Client: The target is 4a-hydroxytetrahydrobiopterin dehydratase, and the binder is an antibody Fv facing a site made of helices, strands and loops.

Target sequence: MWSQEENCLYGSFRFTDFSEAFAFITQVALLAEKYQHHPTIKITFNKVELWLNTHDAGDIITSKDTKLAEAISELLA

Starting design: VH: QVQLQQSGPRLVRPSQTLSLTCAISGDSIANRYTIWSWIRQSPSRGLEWLGRTVVKPGKPDDYAVSVKSRITVNPDTSRNQFTLQLNSVTPEDTALYYCAREAGRGRTTEDYFEYWGQGTLVTVSS VL: QSALTQPASVSGSPGQSITISCTGTSSDVGDLDTVSWYQQHPDKAPKVLLYEVSKRPSGVSSRFSGSKSGNTASLTISGLQAEDQADYHCSSQTYNNEVVFGGGTKLTVL

Computed backbone of the complex, before any changes:
Amino acid sequence: MWSQEENCLYGSFRFTDFSEAFAFITQVALLAEKYQHHPTIKITFNKVELWLNTHDAGDIITSKDTKLAEAISELLA
Amino acid sequence: QVQLQQSGPRLVRPSQTLSLTCAISGDSIANRYTIWSWIRQSPSRGLEWLGRTVVKPGKPDDYAVSVKSRITVNPDTSRNQFTLQLNSVTPEDTALYYCAREAGRGRTTEDYFEYWGQGTLVTVSS
Amino acid sequence: QSALTQPASVSGSPGQSITISCTGTSSDVGDLDTVSWYQQHPDKAPKVLLYEVSKRPSGVSSRFSGSKSGNTASLTISGLQAEDQADYHCSSQTYNNEVVFGGGTKLTVL
């Protein structure tokens, strides 16, 4: 579900349509605020791409990224 | 296992309405994340996607521009089936018609047709 | 007449590799990674080989691979076998929620 892309956890997800994709990123935003950890989010039509890394640690992957990734994965379970 | 079983007439007169039914087993059409489509195939035009439906409140169906003025795809959740209605047919609507389900898991989709019906050859002629 | 352009036919000998092209525009093939490839034997419904340009569903042989450059997607079949003789179709989703198909390519195994 997640892959390592350089110094990021990367996820790519497709949805039925734009509104379902946007609903997903809205839920991601709520998780990002809850964990005080914010991804890069790109939405293109029905596709959502997420990049997770930790800026405070020099733009690398930390446990904050993996915890957020796990929470996001639960939205799709 | 998901199976799509098609039914409907094999001969339709020009100017009439073509109606086909796709009955679903092993899955539910009521799933708000699952996309159901009609596709046809003819020697002159090859495969041609006609339209799709998803049973989701407030969501309009998507139809191919070439047939948009004449087509309706109707889900029937009580019978676990969906139908194609194509109005004002001409001989150019003669084709092998397929129903199909797009691939997906839960809320996500993979944007390809995973399950297909057996096909129904419909001839439009006088 | 097809929204996506494929060669009408290709041929190859057993054991060889062949490539089938699928050319569209930026609004279907170029900017979107929604190209799928289908194999269709006579009197059968199409069966997916690849989706999202290069992804293989479970159960599809690794002899089938895909790529994209600009507005052209390619299906490559390596280690050609007699059973690969079939029609091959590409498809893509457009920005307008439409699905478009190529005209199809007849593969003959010599």

How do the two meet?

Consultant: The structures and binding effects discussed here all come from prediction, not measurement. HC and LC mark the antibody's heavy and light chains, and every chain is numbered sequentially. The HC loops cover target R14 through E20 and reach target Q27, L75 and L76, while the LC faces target R14, F45 and K47. Each design is compared with the working design, meaning the best so far, which is initially the starting one.

Client: What happens with HC R107M and LC E52L?

Consultant: The pair is predicted to diminish binding sharply. HC R107, in CDR-H3, lies against target F15 and hydrogen-bonds to target Q27 and the L75 backbone. LC E52, in CDR-L2, forms a salt bridge with target R14. Methionine and leucine cannot reproduce those polar interactions, so either loss could matter. The variant cannot be placed reliably on the target, leaving its new contacts unknown.

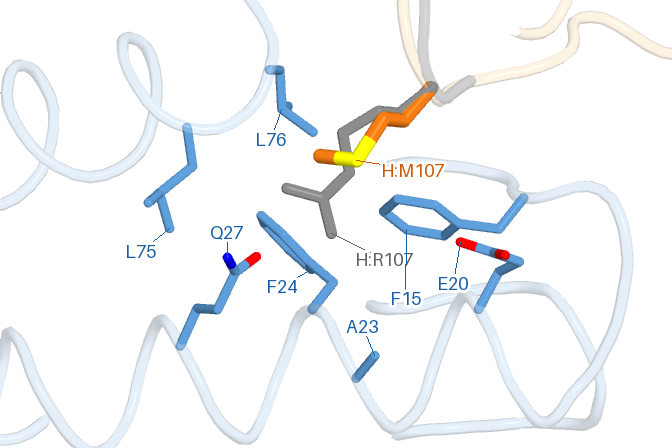
HC R107M near target F15, Q27 and L75, with the old side chain gray, the new one orange and target residues blue. Dashes in these pictures mark polar contacts in a single prediction; the text counts only contacts that most of the models share.

Client: How about HC R107I with HC T108E?

Consultant: This design is also predicted to diminish binding greatly, and its position on the target is uncertain. Isoleucine lacks arginine's reach and side-chain hydrogen bonds. HC T108 normally rests on target F15 and L76, a nonpolar patch that probably suits a charged glutamate poorly.

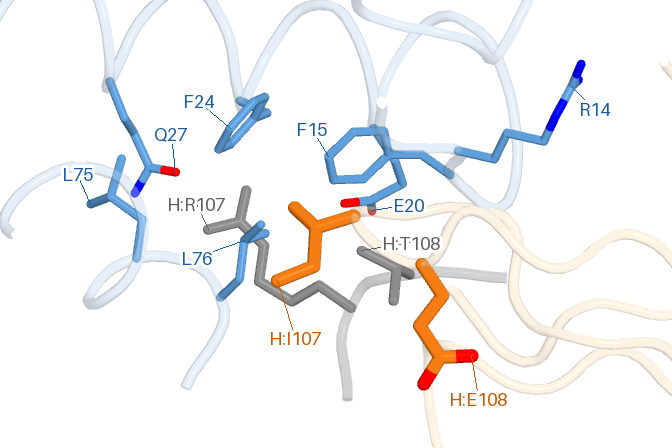
HC R107I and T108E, overlaid on the working design's pose, near target F15, Q27 and L76.

Client: And HC Y33K with HC R107S?

Consultant: Predicted binding is again much diminished, with no dependable model of the complex. HC Y33, in CDR-H1, ordinarily touches target E20 and has a backbone hydrogen bond with target T16. Serine seems too short to replace the HC R107 contacts, though the lysine may contribute to the loss.

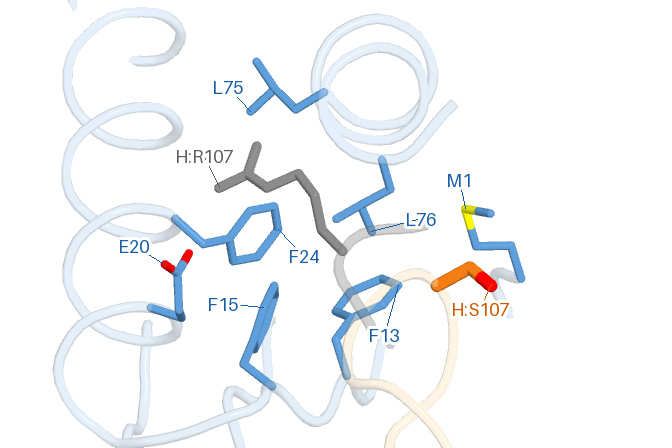
HC R107S, overlaid on the working design's pose, near target F15, L75 and L76.

Client: What does HC K56R do alone?

Consultant: It is predicted to leave binding about the same. In CDR-H2, arginine keeps lysine's salt bridges with target D17 and E20 but drops a hydrogen bond to target S19. Either positive side chain appears to suit this acidic patch. The working design keeps lysine.

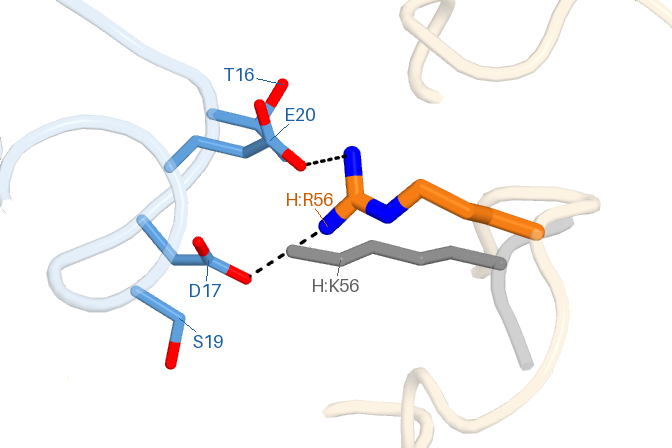
HC K56R beside target D17, S19 and E20.

Client: What about LC D33S with LC Q93F?

Consultant: Little change in binding is predicted. In CDR-L1, serine gives up LC D33's salt bridge with target K47 and backbone hydrogen bond with target R14. In CDR-L3, LC Q93 rests on target F45, whereas the phenylalanine finds no lasting contact. LC T34 gains contact with target R14, but LC E52 loses its salt bridge there. The contacts don't explain why these losses cost so little, and neither substitution is kept.

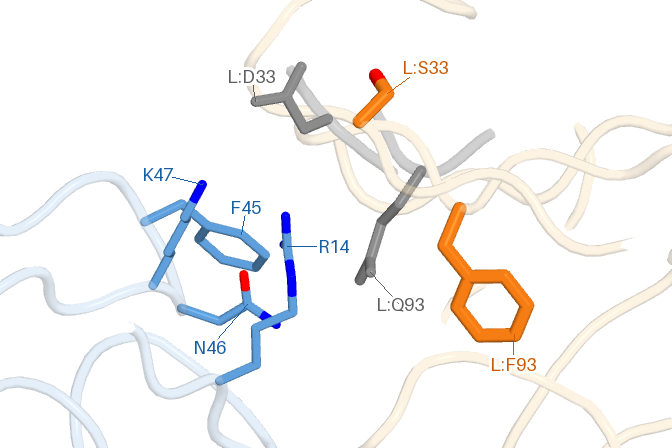
LC D33S and Q93F near target R14, F45 and K47.

Client: How does HC R107M fare with LC T94M?

Consultant: Together they are predicted to diminish binding severely, and no trustworthy placement emerges. LC T94 only grazes target F45 to begin with. Replacing HC R107 is common to all the large losses so far, which suggests that it anchors the loop, although it is never changed alone.

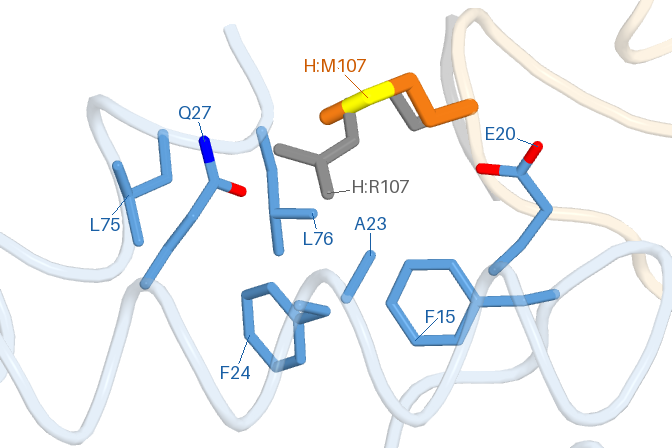
HC R107M among target F15, F24, Q27 and L75.

Client: What comes of HC T109V with LC V99F?

Consultant: This pair is predicted to boost binding, and it becomes the working design. Valine keeps threonine's backbone-to-backbone hydrogen bond with target R14 and extends its packing from target F15 to R14 and T16. Swapping a hydroxyl for a methyl plausibly improves the fit while preserving the branched shape. HC R52 gains a hydrogen bond to the target T16 backbone, while HC Y33 and V54 lose contacts. LC position 99 has no stable target contact before or after, but the two effects aren't separated.

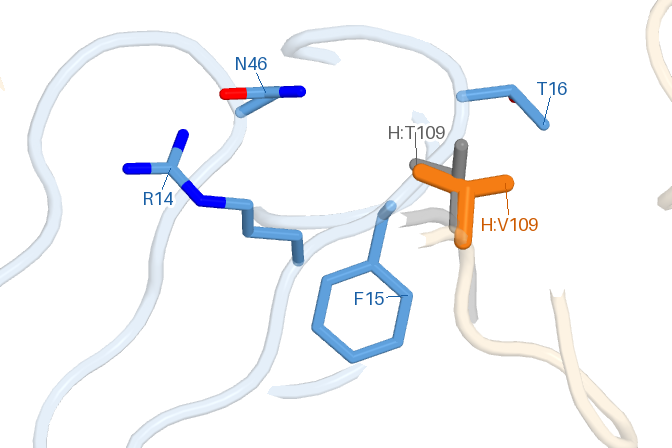
HC T109V beside target R14, F15 and T16.

Client: Then what does HC V109Q do?

Consultant: Glutamine is predicted to diminish binding. The backbone hydrogen bond survives, as does contact with target F15, but packing against target R14 and T16 disappears. A long, flexible polar side chain probably fits here less well than a compact branched one. Valine stays.

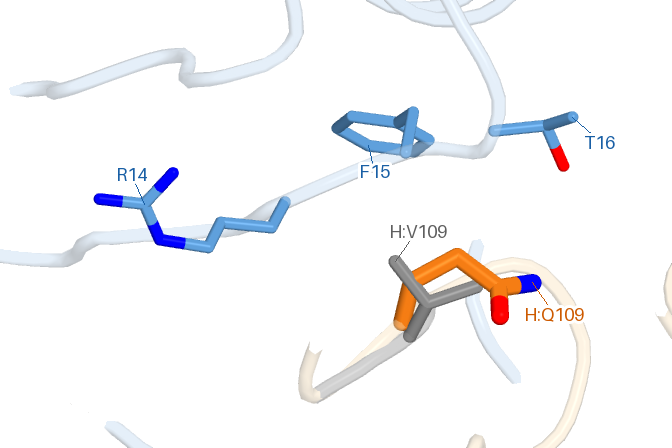
HC V109Q against target R14, F15 and T16.

Client: And LC Q93F by itself?

Consultant: Here it is predicted to boost binding, and it joins the working design. The glutamine now only brushes target F45 and N46, whereas phenylalanine settles against F45, as does LC L32. Pairing aromatic rings may bury that nonpolar surface better, though several HC polar contacts also shift. The earlier neutral result includes LC D33S and lacks HC V109 and LC F99, so the benefit seems to depend on context.

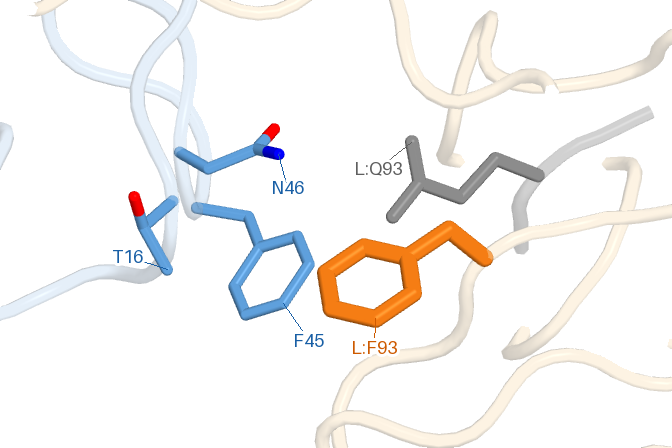
LC Q93F near target F45 and N46.

Client: What is the effect of HC D111F?

Consultant: It is predicted to diminish binding greatly. This CDR-H3 aspartate forms a salt bridge with target R14 and a hydrogen bond with target N46. Phenylalanine touches both but makes neither bond, and LC D33 loses its own salt bridge to R14. A rigid ring may disrupt this polar cluster.

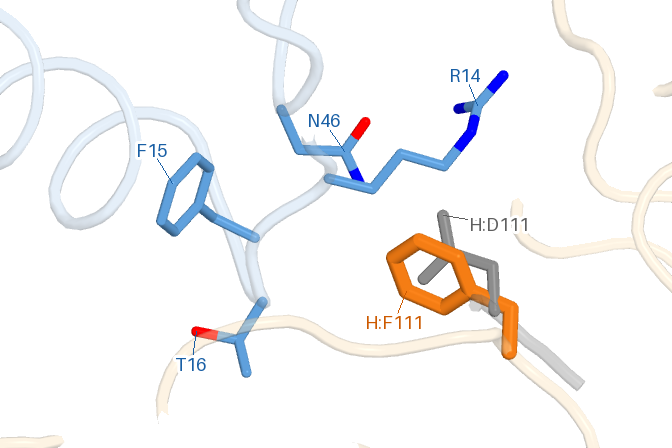
HC D111F beside target R14 and N46.

Client: How about HC T108V?

Consultant: Predicted binding is essentially unchanged, so threonine stays. Both side chains rest on target L76, suggesting that their shared shape matters more here than the hydroxyl.

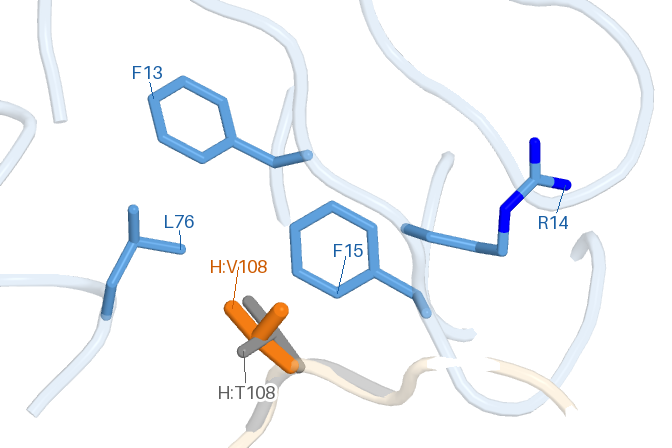
HC T108V near target F13, F15 and L76.

Client: What if HC K56R comes with LC F93L?

Consultant: That combination is predicted to diminish binding. Arginine preserves the salt bridge to target E20, and leucine still touches target F45. Since HC K56R alone is neutral in the starting design, suspicion falls on leucine, which may cover F45 less well than a flat ring. Contacts around target R14 also rearrange, so that remains an inference.

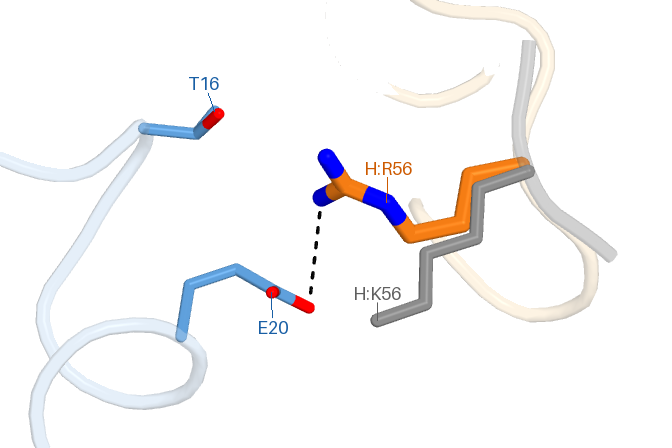
HC K56R near target T16 and E20.

Client: And LC E52G with LC N97S?

Consultant: These substitutions are predicted to diminish binding too. Glycine removes LC E52's packing and salt bridge with target R14, and the LC D33 bridge to R14 goes as well. LC position 97 only skims target D17 and F45 with either side chain, making lost charge pairing the likelier cause.

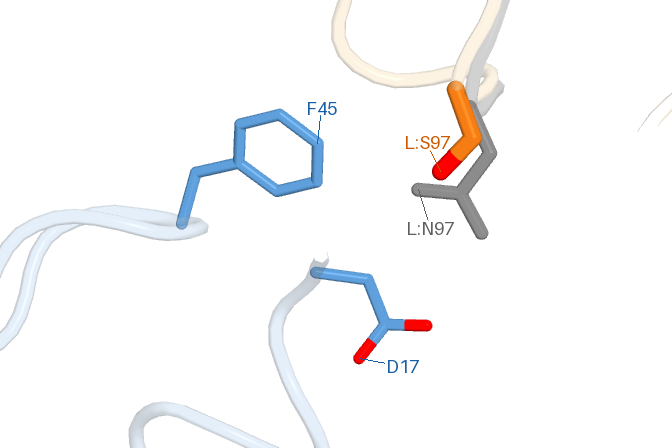
LC N97S near target D17 and F45.

Client: What happens with HC V109T and HC D111L?

Consultant: Binding is predicted to stay roughly level, and the working design is retained. Threonine keeps the backbone bond to target R14 and touches target F15 and T16. Leucine lies against R14 but loses aspartate's salt bridge and its hydrogen bond to target N46, while LC D33 loses its salt bridges. New packing of HC R52 and V54 on target T16 may compensate. Apparently the charge at HC 111 is dispensable in this combination.

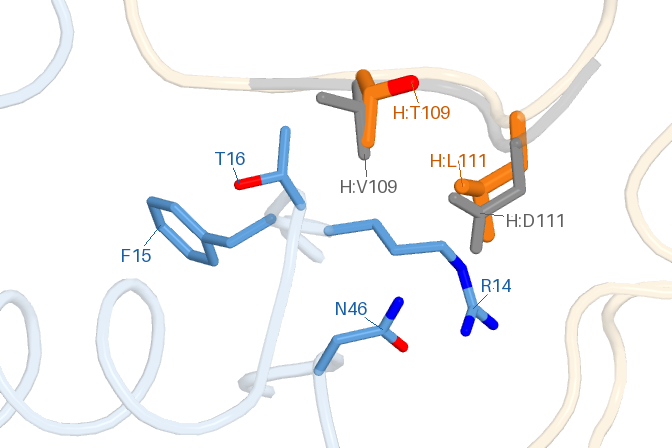
HC V109T and D111L near target R14, F15, T16 and N46.

Client: What about HC D111W?

Consultant: Tryptophan is predicted to diminish binding. It touches target R14 and N46 without aspartate's polar bonds, LC D33 loses its salt bridges, and LC K55 ends up near the like-charged R14. Given the leucine result, aromatic bulk looks more troublesome than lost charge alone. The contacts don't explain why the larger tryptophan costs less than phenylalanine.

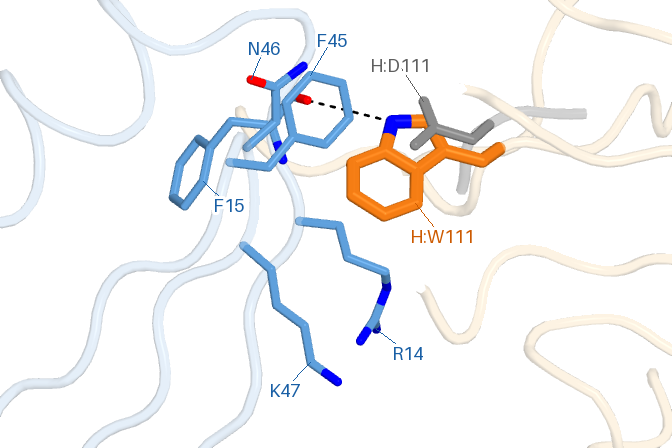
HC D111W among target R14, N46 and K47.

Client: How do HC V54F and HC K56R fare together?

Consultant: They are predicted to boost binding, and both enter the working design. In CDR-H2, valine hardly reaches target T16, while phenylalanine lies against it. Arginine maintains the salt bridge with target E20, HC K59 gains packing there, and HC I35 loses contact with T16. The ring filling a gap is the likelier explanation, since HC K56R alone is neutral, albeit in an earlier background.

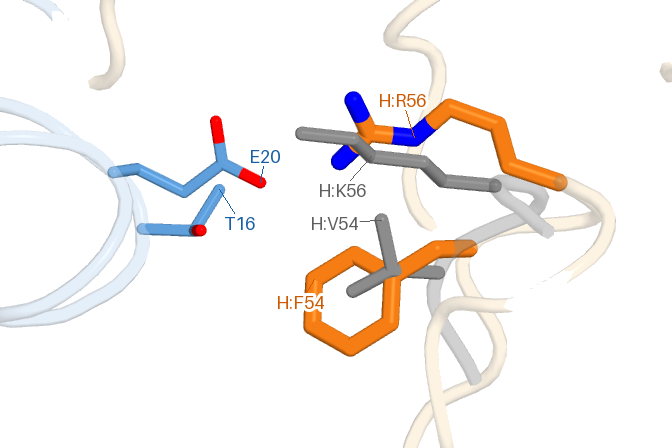
HC V54F and K56R beside target T16 and E20.

Client: And HC T108V with LC P57L?

Consultant: No appreciable change in binding is predicted, so neither is kept. Valine holds on to target L76 and trades target F15 for F13, while HC R107 picks up contact with F15. LC position 57, in CDR-L2, makes no persistent target contact with either residue.

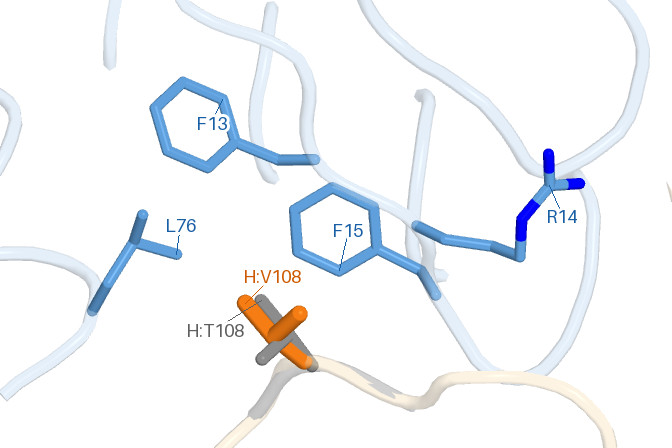
HC T108V beside target F13, F15 and L76.

Client: Which design is best overall?

Consultant: The one carrying HC V54F, K56R and T109V with LC Q93F and V99F. Together, these are predicted to boost binding greatly over the start, and the modelled interface is confident.

Final design: VH: QVQLQQSGPRLVRPSQTLSLTCAISGDSIANRYTIWSWIRQSPSRGLEWLGRTFVRPGKPDDYAVSVKSRITVNPDTSRNQFTLQLNSVTPEDTALYYCAREAGRGRTVEDYFEYWGQGTLVTVSS VL: QSALTQPASVSGSPGQSITISCTGTSSDVGDLDTVSWYQQHPDKAPKVLLYEVSKRPSGVSSRFSGSKSGNTASLTISGLQAEDQADYHCSSFTYNNEFVFGGGTKLTVL

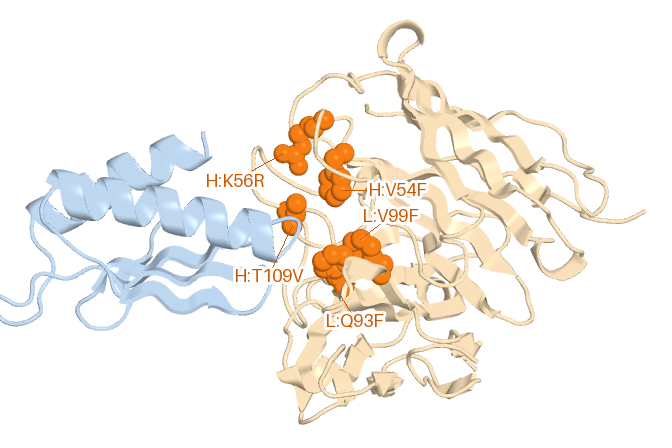
The whole final complex, with the target pale blue, the binder pale orange and side chains that differ from the start as orange spheres.

Client: So what does this target want from a binder?

Consultant: The predictions favor a CDR-H3 with arginine at HC 107, reaching target Q27 and the L75 backbone, followed by compact branched residues. Threonine or valine suits HC 108 against target L76. At HC 109, valine fits along target R14, F15 and T16 while its backbone bonds to R14.

They also favor complementary charges. In the best design, LC D33, LC E52 and HC D111 surround target R14, and HC R56 and K59 face the acidic patch of target D17 and E20. Phenylalanine is favored at LC 93 against target F45, and probably at HC 54 against target T16.

The predictions argue against aromatic rings at HC 111, although leucine is tolerated in one pairing, and against glutamine at HC 109. On the evidence of paired substitutions, they also disfavor leucine at LC 93, removing the acid at LC 52 and, most consistently, replacing HC R107.